Nanobody variants against a Salinicoccus GntR family regulator

The target was a DNA-binding transcriptional regulator of the GntR family from Salinicoccus.

Target sequence: MKAIQSKISLAEQAFNTLKEEIAAGRLKVGDPLPEEKISAQLGISRTPLRDALHKLENEGLVTIKPGKPAAVAGFSRADSLDHLDMRRVLEIENLRRIIHKLDDEMIEELESNMRQQKEAMEEGNHQRYLELDSAFHIMLTRINPNHLFHDMVKKLSTGVGRAFLTLSNTIGPSVESAFMEHKSIIDALAAKDLSLAEAAMTRHLENVEDRFLKFYEDREVSDDGLRD

Starting nanobody, numbered sequentially along the chain: EVQLVESGGGLVQPGGSLRLSCAASGFTFSKSRQSWVRQAPGKGLEWIGEIAISGFTLYNPSLKSLVTISRDNSKNTLYLQMNSLRAEDTATYYCTAQVYSKGPFFSLMEYWGQGTTVTVSS

Computed backbone of the complex, before any changes:
Amino acid sequence: MKAIQSKISLAEQAFNTLKEEIAAGRLKVGDPLPEEKISAQLGISRTPLRDALHKLENEGLVTIKPGKPAAVAGFSRADSLDHLDMRRVLEIENLRRIIHKLDDEMIEELESNMRQQKEAMEEGNHQRYLELDSAFHIMLTRINPNHLFHDMVKKLSTGVGRAFLTLSNTIGPSVESAFMEHKSIIDALAAKDLSLAEAAMTRHLENVEDRFLKFYEDREVSDDGLRD
Amino acid sequence: EVQLVESGGGLVQPGGSLRLSCAASGFTFSKSRQSWVRQAPGKGLEWIGEIAISGFTLYNPSLKSLVTISRDNSKNTLYLQMNSLRAEDTATYYCTAQVYSKGPFFSLMEYWGQGTTVTVSS
């Protein structure tokens, strides 16, 4: 018997498309997502679109309120800090579990990712850089025997996490420093030095947090300083 | 004391080849990322490339066809092979090493050699 290849539903396709548009910054905080316009643009009926919008709401990427079209969700300071707290917990513990399982092929993949990050930086291609950043963090979980580490880090790095980085505009100004932070993490892993790898990753995630805190601080100053 | 000493510079004709060396001491060479950087007269610094702890190399795209970085961890020595040299390759060439501090805080220190001068002239 020939195997039947599964195909994703129209709702799943719409969900993935809209999630990528948000994560790439082509749909911005507060942008309305009116069903008639979006369904026409995607070439689908409103039913699978509504299902996709509810999935996006469940992930925190979209806000749905009675009497209003769905809209791209904003991220509060507290939400961003909660997200980074989970990244720290999962990514640091993952290093402890995998550092002695790393082989030369995995290190070469990390170095190749870093080469591609440098290329994306030089081209000014911030979206490609964000994809490579996500892949870097996810790649470290591939060899963890507890597959929930991979699933959770992937979720934190590609959906809401990438949207946080894009919508907060924290990656663009900090691309060079983040690249150097990744280089330090790879060096510690290649040296099989767990305490150094933990310190390098902790410093990286603290720097990411500081950039988010700066973003929210600047918005608070801007809002307070505005007069009618 | 961390020391990096470049050697092998000098006068070379256009089209020629040259191999620079960088002798290192005062740190664990095999646990450090090393790089080569050059500065042409009156110009800014230009990164040539680097070699990771793993041995993976990364090059400046504009120079990658002309240069090869290698090292010998048993001799604590970094190498830069340059081929098909041109007048614009006239510069002072520096090696660098990235060394982590084991003090009370994580830090990354980058050490530089004094440089060796390469002149490409007929």
């Amino acid at each position: 018997m020939k195997a039947i290849q599964s195909k994703i539903s129209l709702a799943e396709q719409a969900f993935n498309t809209l999630k990528e548009e948000i994560a790439a910054g082509r749909l911005k905080v507060g942008d309305p997502l009116p069903e008639e316009k979006i369904s026409a643009q995607l070439g689908i009926s409103r039913t699978p679109l509504r299902d996709a919008l509810h999935k996006l709401e469940n992930e925190g990427l979209v806000t749905i309120k009675p009497g209003k079209p769905a809209a791209v969700a904003g991220f509060s300071r507290a939400d961003s800090l909660d997200h980074l707290d989970m990244r720290r917990v999962l990514e640091i513990e993952n290093l402890r579990r995998i550092i002695h399982k790393l082989d030369d092929e995995m290190i070469e993949e990390l170095e190749s990712n870093m080469r591609q990050q440098k290329e994306a930086m030089e081209e000014g291609n911030h979206q490609r850089y964000l994809e490579l950043d996500s892949a870097f963090h996810i790649m470290l979980t591939r060899i963890n025997p507890n597959h929930l580490f991979h699933d959770m880090v992937k979720k934190l790095s590609t959906g809401v996490g990438r949207a946080f980085l894009t919508l907060s505009n924290t990656i663009g100004p900090s691309v060079e420093s983040a690249f150097m932070e990744h280089k330090s993490i790879i060096d510690a892993l290649a040296a099989k030095d767990l305490s150094l790898a933990e310190a390098a990753m902790t410093r990286h995630l603290e720097n990411v947090e500081d950039r988010f805190l700066k973003f929210y601080e600047d918005r608070e100053v801007s809002d307070d300083g505005l007069r009618d | 004391e961390v020391q990096l000493v470049e050697s092998g510079g000098g006068l070379v004709q256009p089209g020629g080849s040259l191999r620079l060396s960088c002798a290192a001491s005062g740190f664990t060479f095999s646990k450090s990322r090393q790089s080569w950087v050059r500065q042409a007269p009156g110009k800014g610094l230009e990164w040539i490339g680097e070699i990771a702890i793993s041995g993976f190399t990364l090059y400046n795209p504009s120079l990658k066809s002309l240069v090869t970085i290698s090292r010998d961890n048993s001799k604590n020595t970094l190498y830069l092979q340059m081929n098909s040299l041109r007048a614009e390759d006239t510069a002072t060439y520096y090696c660098t090493a990235q060394v982590y501090s084991k003090g009370p805080f994580f830090s990354l220190m980058e050490y530089w050699g004094q440089g060796t001068t390469v002149t490409v002239s007929s």

All structures and binding effects described here were computed rather than measured, and they may be mistaken.

The first variant was R33K+S54Y. In the binder's CDR1, R33 formed salt bridges with target E111 and D187 and lay against K183, while S54 in CDR2 grazed target I107, E111 and A190. With both substitutions present, the binder's hold was predicted to loosen greatly, and the starting design remained the baseline. No reliable binding pose emerged. Lysine keeps the charge but may be unable to span two carboxylates as arginine can, although the bulky tyrosine could also have been responsible.

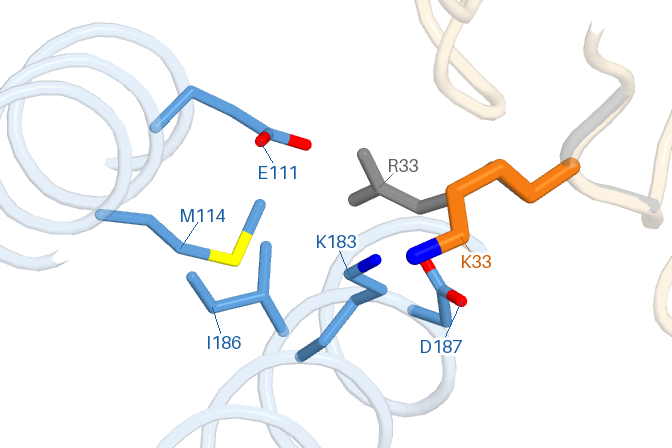
R33K laid onto the earlier pose, with the old side chain gray, the new one orange, and target E111, M114, K183, I186 and D187 blue. These views use one predicted model apiece and draw its polar contacts as dashes; the text counts only contacts that most of the models share.

L58S changed a CDR2 leucine that rested against target R115 and K118. The binder bearing it was predicted to stick better than the baseline, and the substitution was carried forward. Serine only brushed R115, and binder F56 lost its own contact with that arginine. A small polar residue may suit this charged patch better, but the contacts alone did not explain the gain.

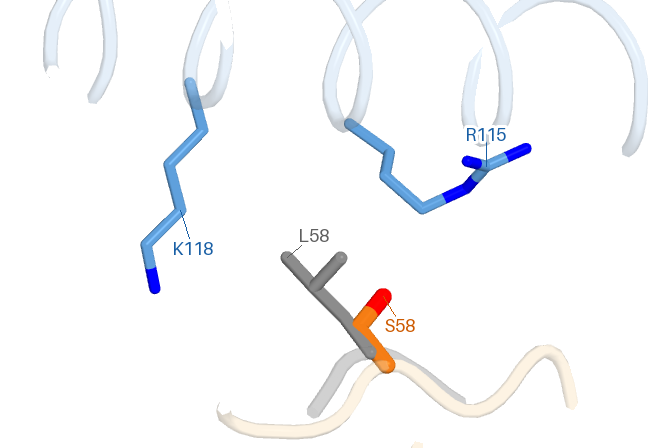
L58S beside target R115 and K118.

I53K replaced a CDR2 isoleucine that sat against target D187 and A190. With it, the design ranked far below the baseline in predicted binding and could not be placed with confidence. Despite the nearby aspartate, this spot probably favored compact hydrophobic packing over a long, charged side chain.

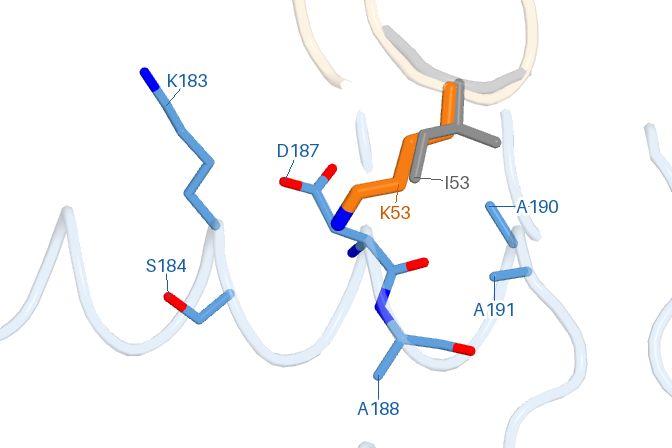
I53K laid onto the earlier pose, near target D187, A190 and A191.

K31Y+F56R altered a CDR1 lysine touching target A191 and a CDR2 phenylalanine touching target E111. The computed outcome for engagement was a large loss, with no dependable pose. An arginine near E111 might have been repelled by target R115, or tyrosine might have crowded A191, but the two effects were not separated.

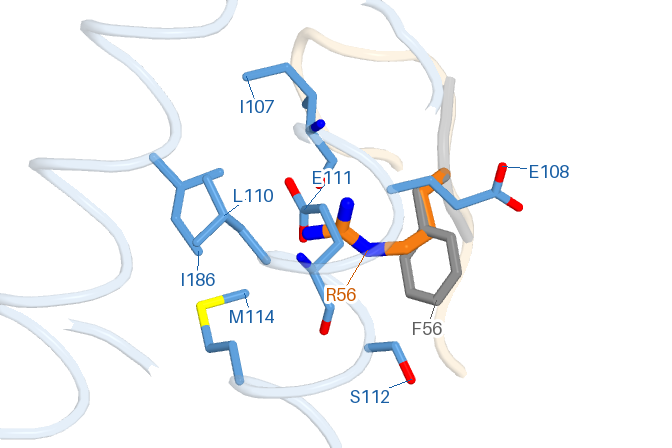
F56R laid onto the earlier pose, near target I107, E108, E111 and S112.

F106E changed the CDR3 phenylalanine that nestled among target S184, L196, A199, A200 and R203. With glutamate there, the modelled hold weakened sharply, and the binder's position became uncertain. Putting a charge against leucine and alanines probably cost more than any pairing with R203 could repay.

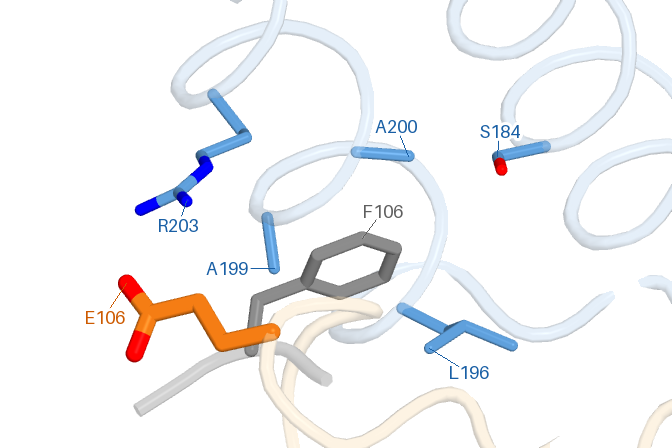
F106E laid onto the earlier pose, among target S184, L196, A199, A200 and R203.

K31M+R33K replaced the lysine beside target A191 and the arginine that bridged target E111 and D187, close to the like charge of K183. This binder was expected to stick far worse than the baseline, and it yielded no trustworthy pose. R33K had now accompanied two large losses, which cast suspicion on it without isolating it.

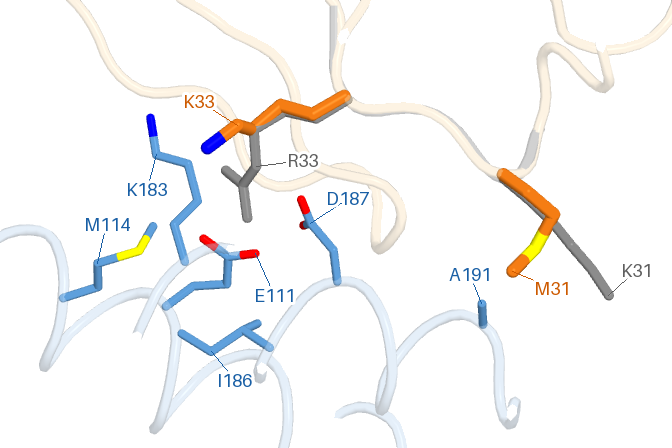
K31M+R33K laid onto the earlier pose, near target E111, K183, D187 and A191.

S54G+F106D removed the serine side chain that skimmed target I107, E111 and A190, along with the ring seated by target L196, A199 and A200. The variant ranked far below the baseline as a predicted binder, and its contacts could not be assigned reliably. By analogy with F106E, an acid in that largely nonpolar patch was the likely cause, though glycine may also have loosened CDR2.

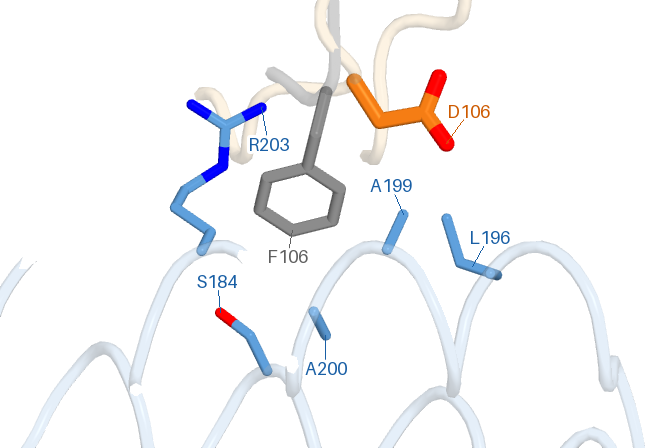
F106D among target S184, L196, A199, A200 and R203.

L108A shortened a CDR3 leucine that had no consistent contact with the target. The predicted outcome for engagement was an improvement, and L108A joined L58S in the baseline. Alanine made only glancing contact with target S184, too little to explain the result. Reduced bulk may have helped the loop settle against the helix.

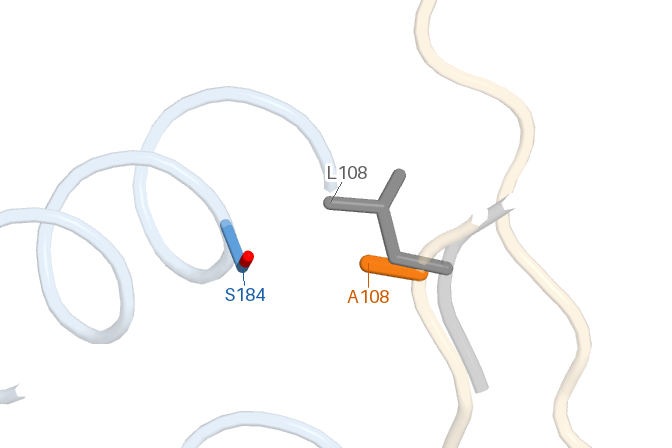
L108A beside target S184.

Q98T+F105S changed two more CDR3 residues, neither in steady contact with the target. With the pair present, the hold was predicted to tighten, and both were carried forward. T98 still made no lasting contact, while S105 lightly touched target R203. Smaller side chains may have favored the loop's bound shape, but neither substitution could be credited alone.

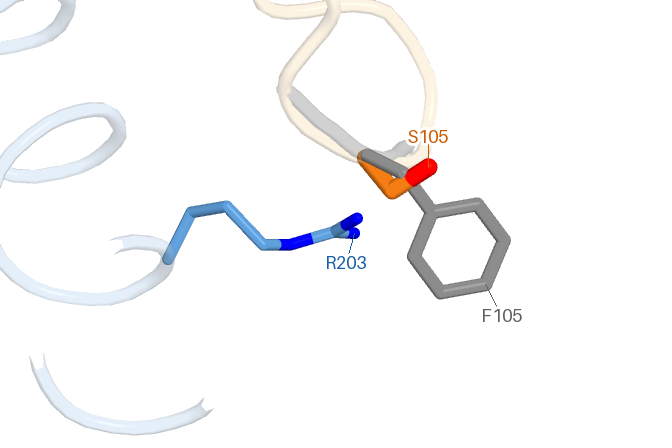
F105S beside target R203.

R33Q+S54N put amides in place of the arginine paired with target E111 and D187 and the serine near target I107 and A190. The resulting binder was computed to stick far worse than the baseline and had no well-defined pose. Neutral glutamine cannot form salt bridges, which was a plausible cause, although asparagine may have contributed.

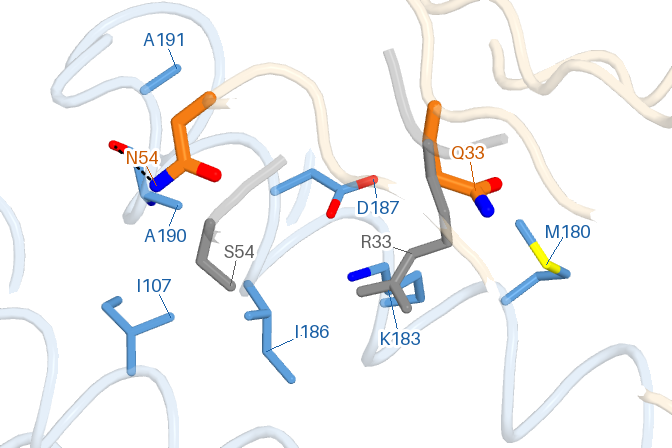
R33Q+S54N near target I107, K183, D187 and A190.

I53L exchanged the isoleucine, by then touching target D187, A190 and A191, for its isomer. With it, the design ranked alongside the baseline in predicted binding, and isoleucine was retained. Leucine kept the contacts with D187 and A191 but not A190. Set against I53K, this suggested that hydrophobic character mattered more here than exact branching.

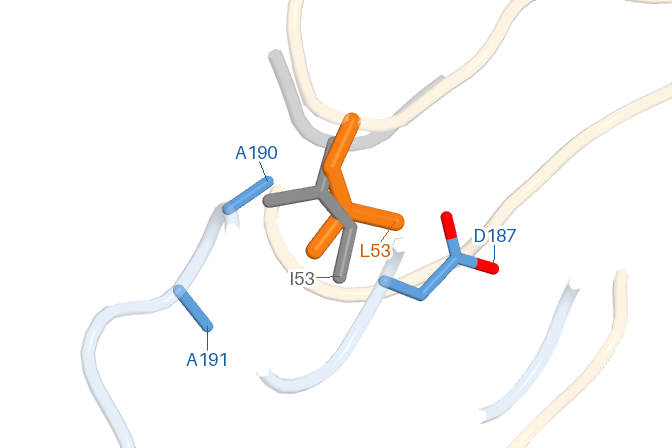
I53L against target D187, A190 and A191.

R33V+F106V substituted valine for both the arginine bridging target E111 and D187 and the phenylalanine lying by target L196 and A200. The modelled outcome was a large loss of engagement, with no credible pose. Valine lacks the charge of one and the broad surface of the other, so either change could have been enough.

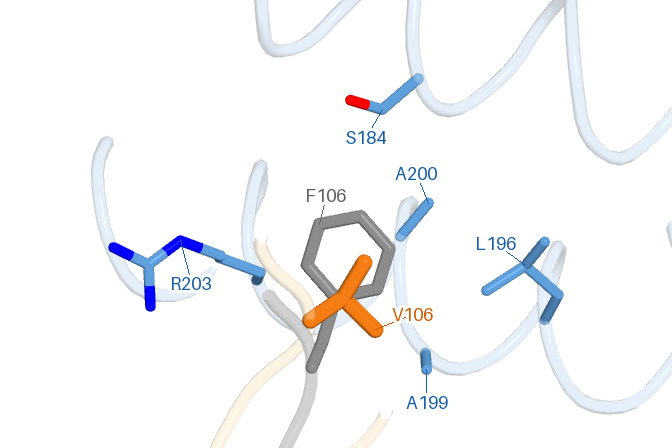
F106V among target S184, L196, A199, A200 and R203.

R33Y changed only the arginine that paired with target E111 and D187 and leaned on K183. With tyrosine in its place, the hold was expected to slacken greatly, and no convincing pose was found. This single substitution implicated position 33 directly. Together with the lysine, glutamine and valine variants, it suggested a need for arginine's combination of reach, charge and multiple hydrogen bond donors.

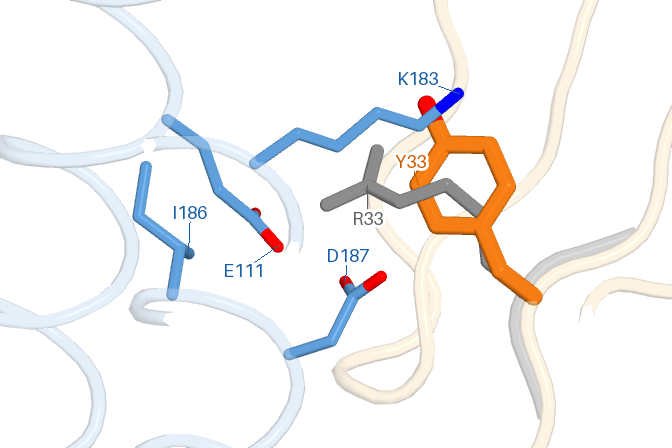
R33Y near target E111, K183, I186 and D187.

K102S shortened a CDR3 lysine that hydrogen bonded to target S195 and lay along S195 and L196. The binder bearing it was predicted to stick about as well as the baseline, which stayed unchanged. Serine kept only the L196 contact, so the hydrogen bond and positive charge apparently added little.

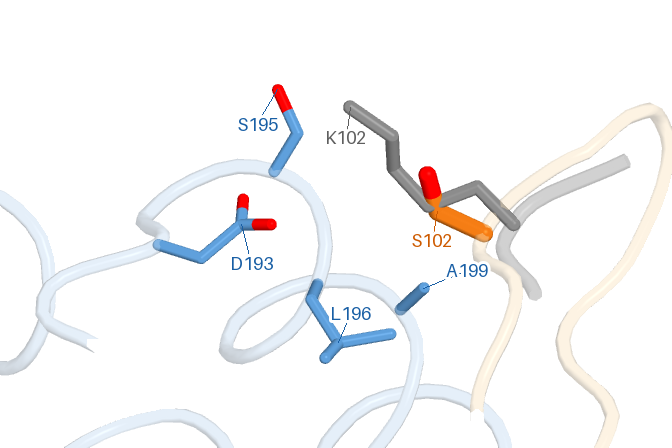
K102S near target D193, S195, L196 and A199.

Y100A truncated a CDR3 tyrosine that pressed against target S184, D187 and L196 and hydrogen bonded to D187. With alanine, the design fell far below the baseline in computed binding and could not be positioned reliably. A methyl group presumably replaced neither the ring's packing nor the hydrogen bond.

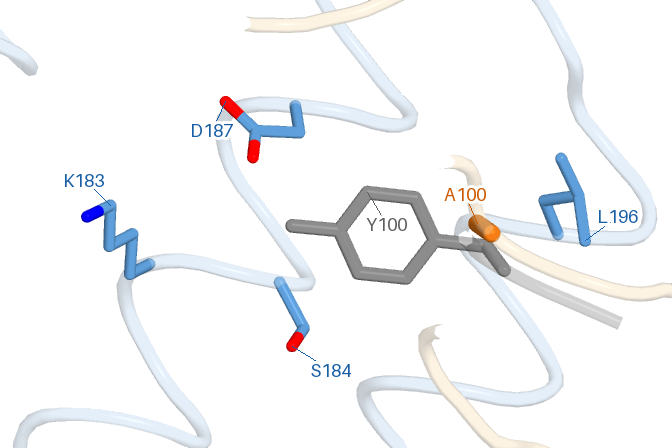
Y100A near target K183, S184, D187 and L196.

F56K+K102L replaced the phenylalanine then resting on target E108 and E111 and the lysine bonded to target S195. The predicted outcome for engagement was a loss, and the pair was not kept. K56 only grazed E108, forming no salt bridge. L102 still lay against S195 and L196 without the hydrogen bond, and binder A108 gained a contact with target M180. Since position 102 had tolerated serine, losing the ring at 56 was the likelier cause, though it was not tested alone.

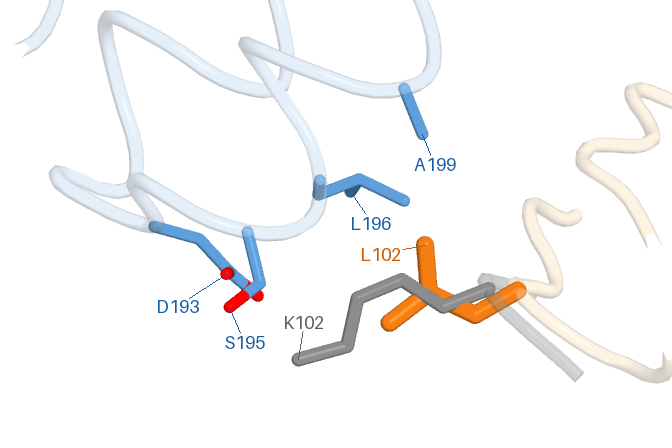
K102L near target D193, S195, L196 and A199.

The best design overall carried L58S+Q98T+F105S+L108A. It ranked far above the starting design in predicted binding, and its interface was modelled with confidence.

Final sequence: EVQLVESGGGLVQPGGSLRLSCAASGFTFSKSRQSWVRQAPGKGLEWIGEIAISGFTSYNPSLKSLVTISRDNSKNTLYLQMNSLRAEDTATYYCTATVYSKGPSFSAMEYWGQGTTVTVSS

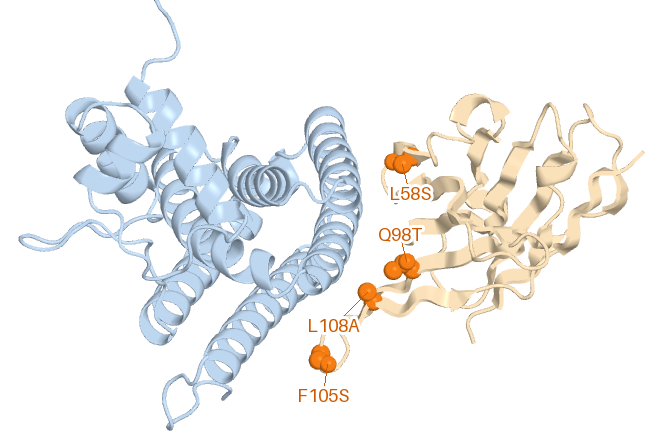
The whole final complex, with the target pale blue, the binder pale orange, and the side chains of L58S+Q98T+F105S+L108A as orange spheres.

The predictions favored a binder built around three side chains: arginine at 33 to bridge target E111 and D187, tyrosine at 100 to pack against and hydrogen bond to D187, and phenylalanine at 106 to cover the patch around target L196, A199 and A200. In support, they favored isoleucine or leucine at binder position 53 and probably a ring at 56. Binder E50 paired with target K183 but was never varied, binder K31 was never varied alone, and position 102 accepted lysine or serine. Around this core, smaller residues were preferred: serine at 58, alanine at 108, and threonine at 98 together with serine at 105. The changes to avoid were replacing R33, even with lysine, stripping the rings from 100 or 106, and putting a charge at 53, 106 or probably 56 merely because an opposite charge lay nearby on the target.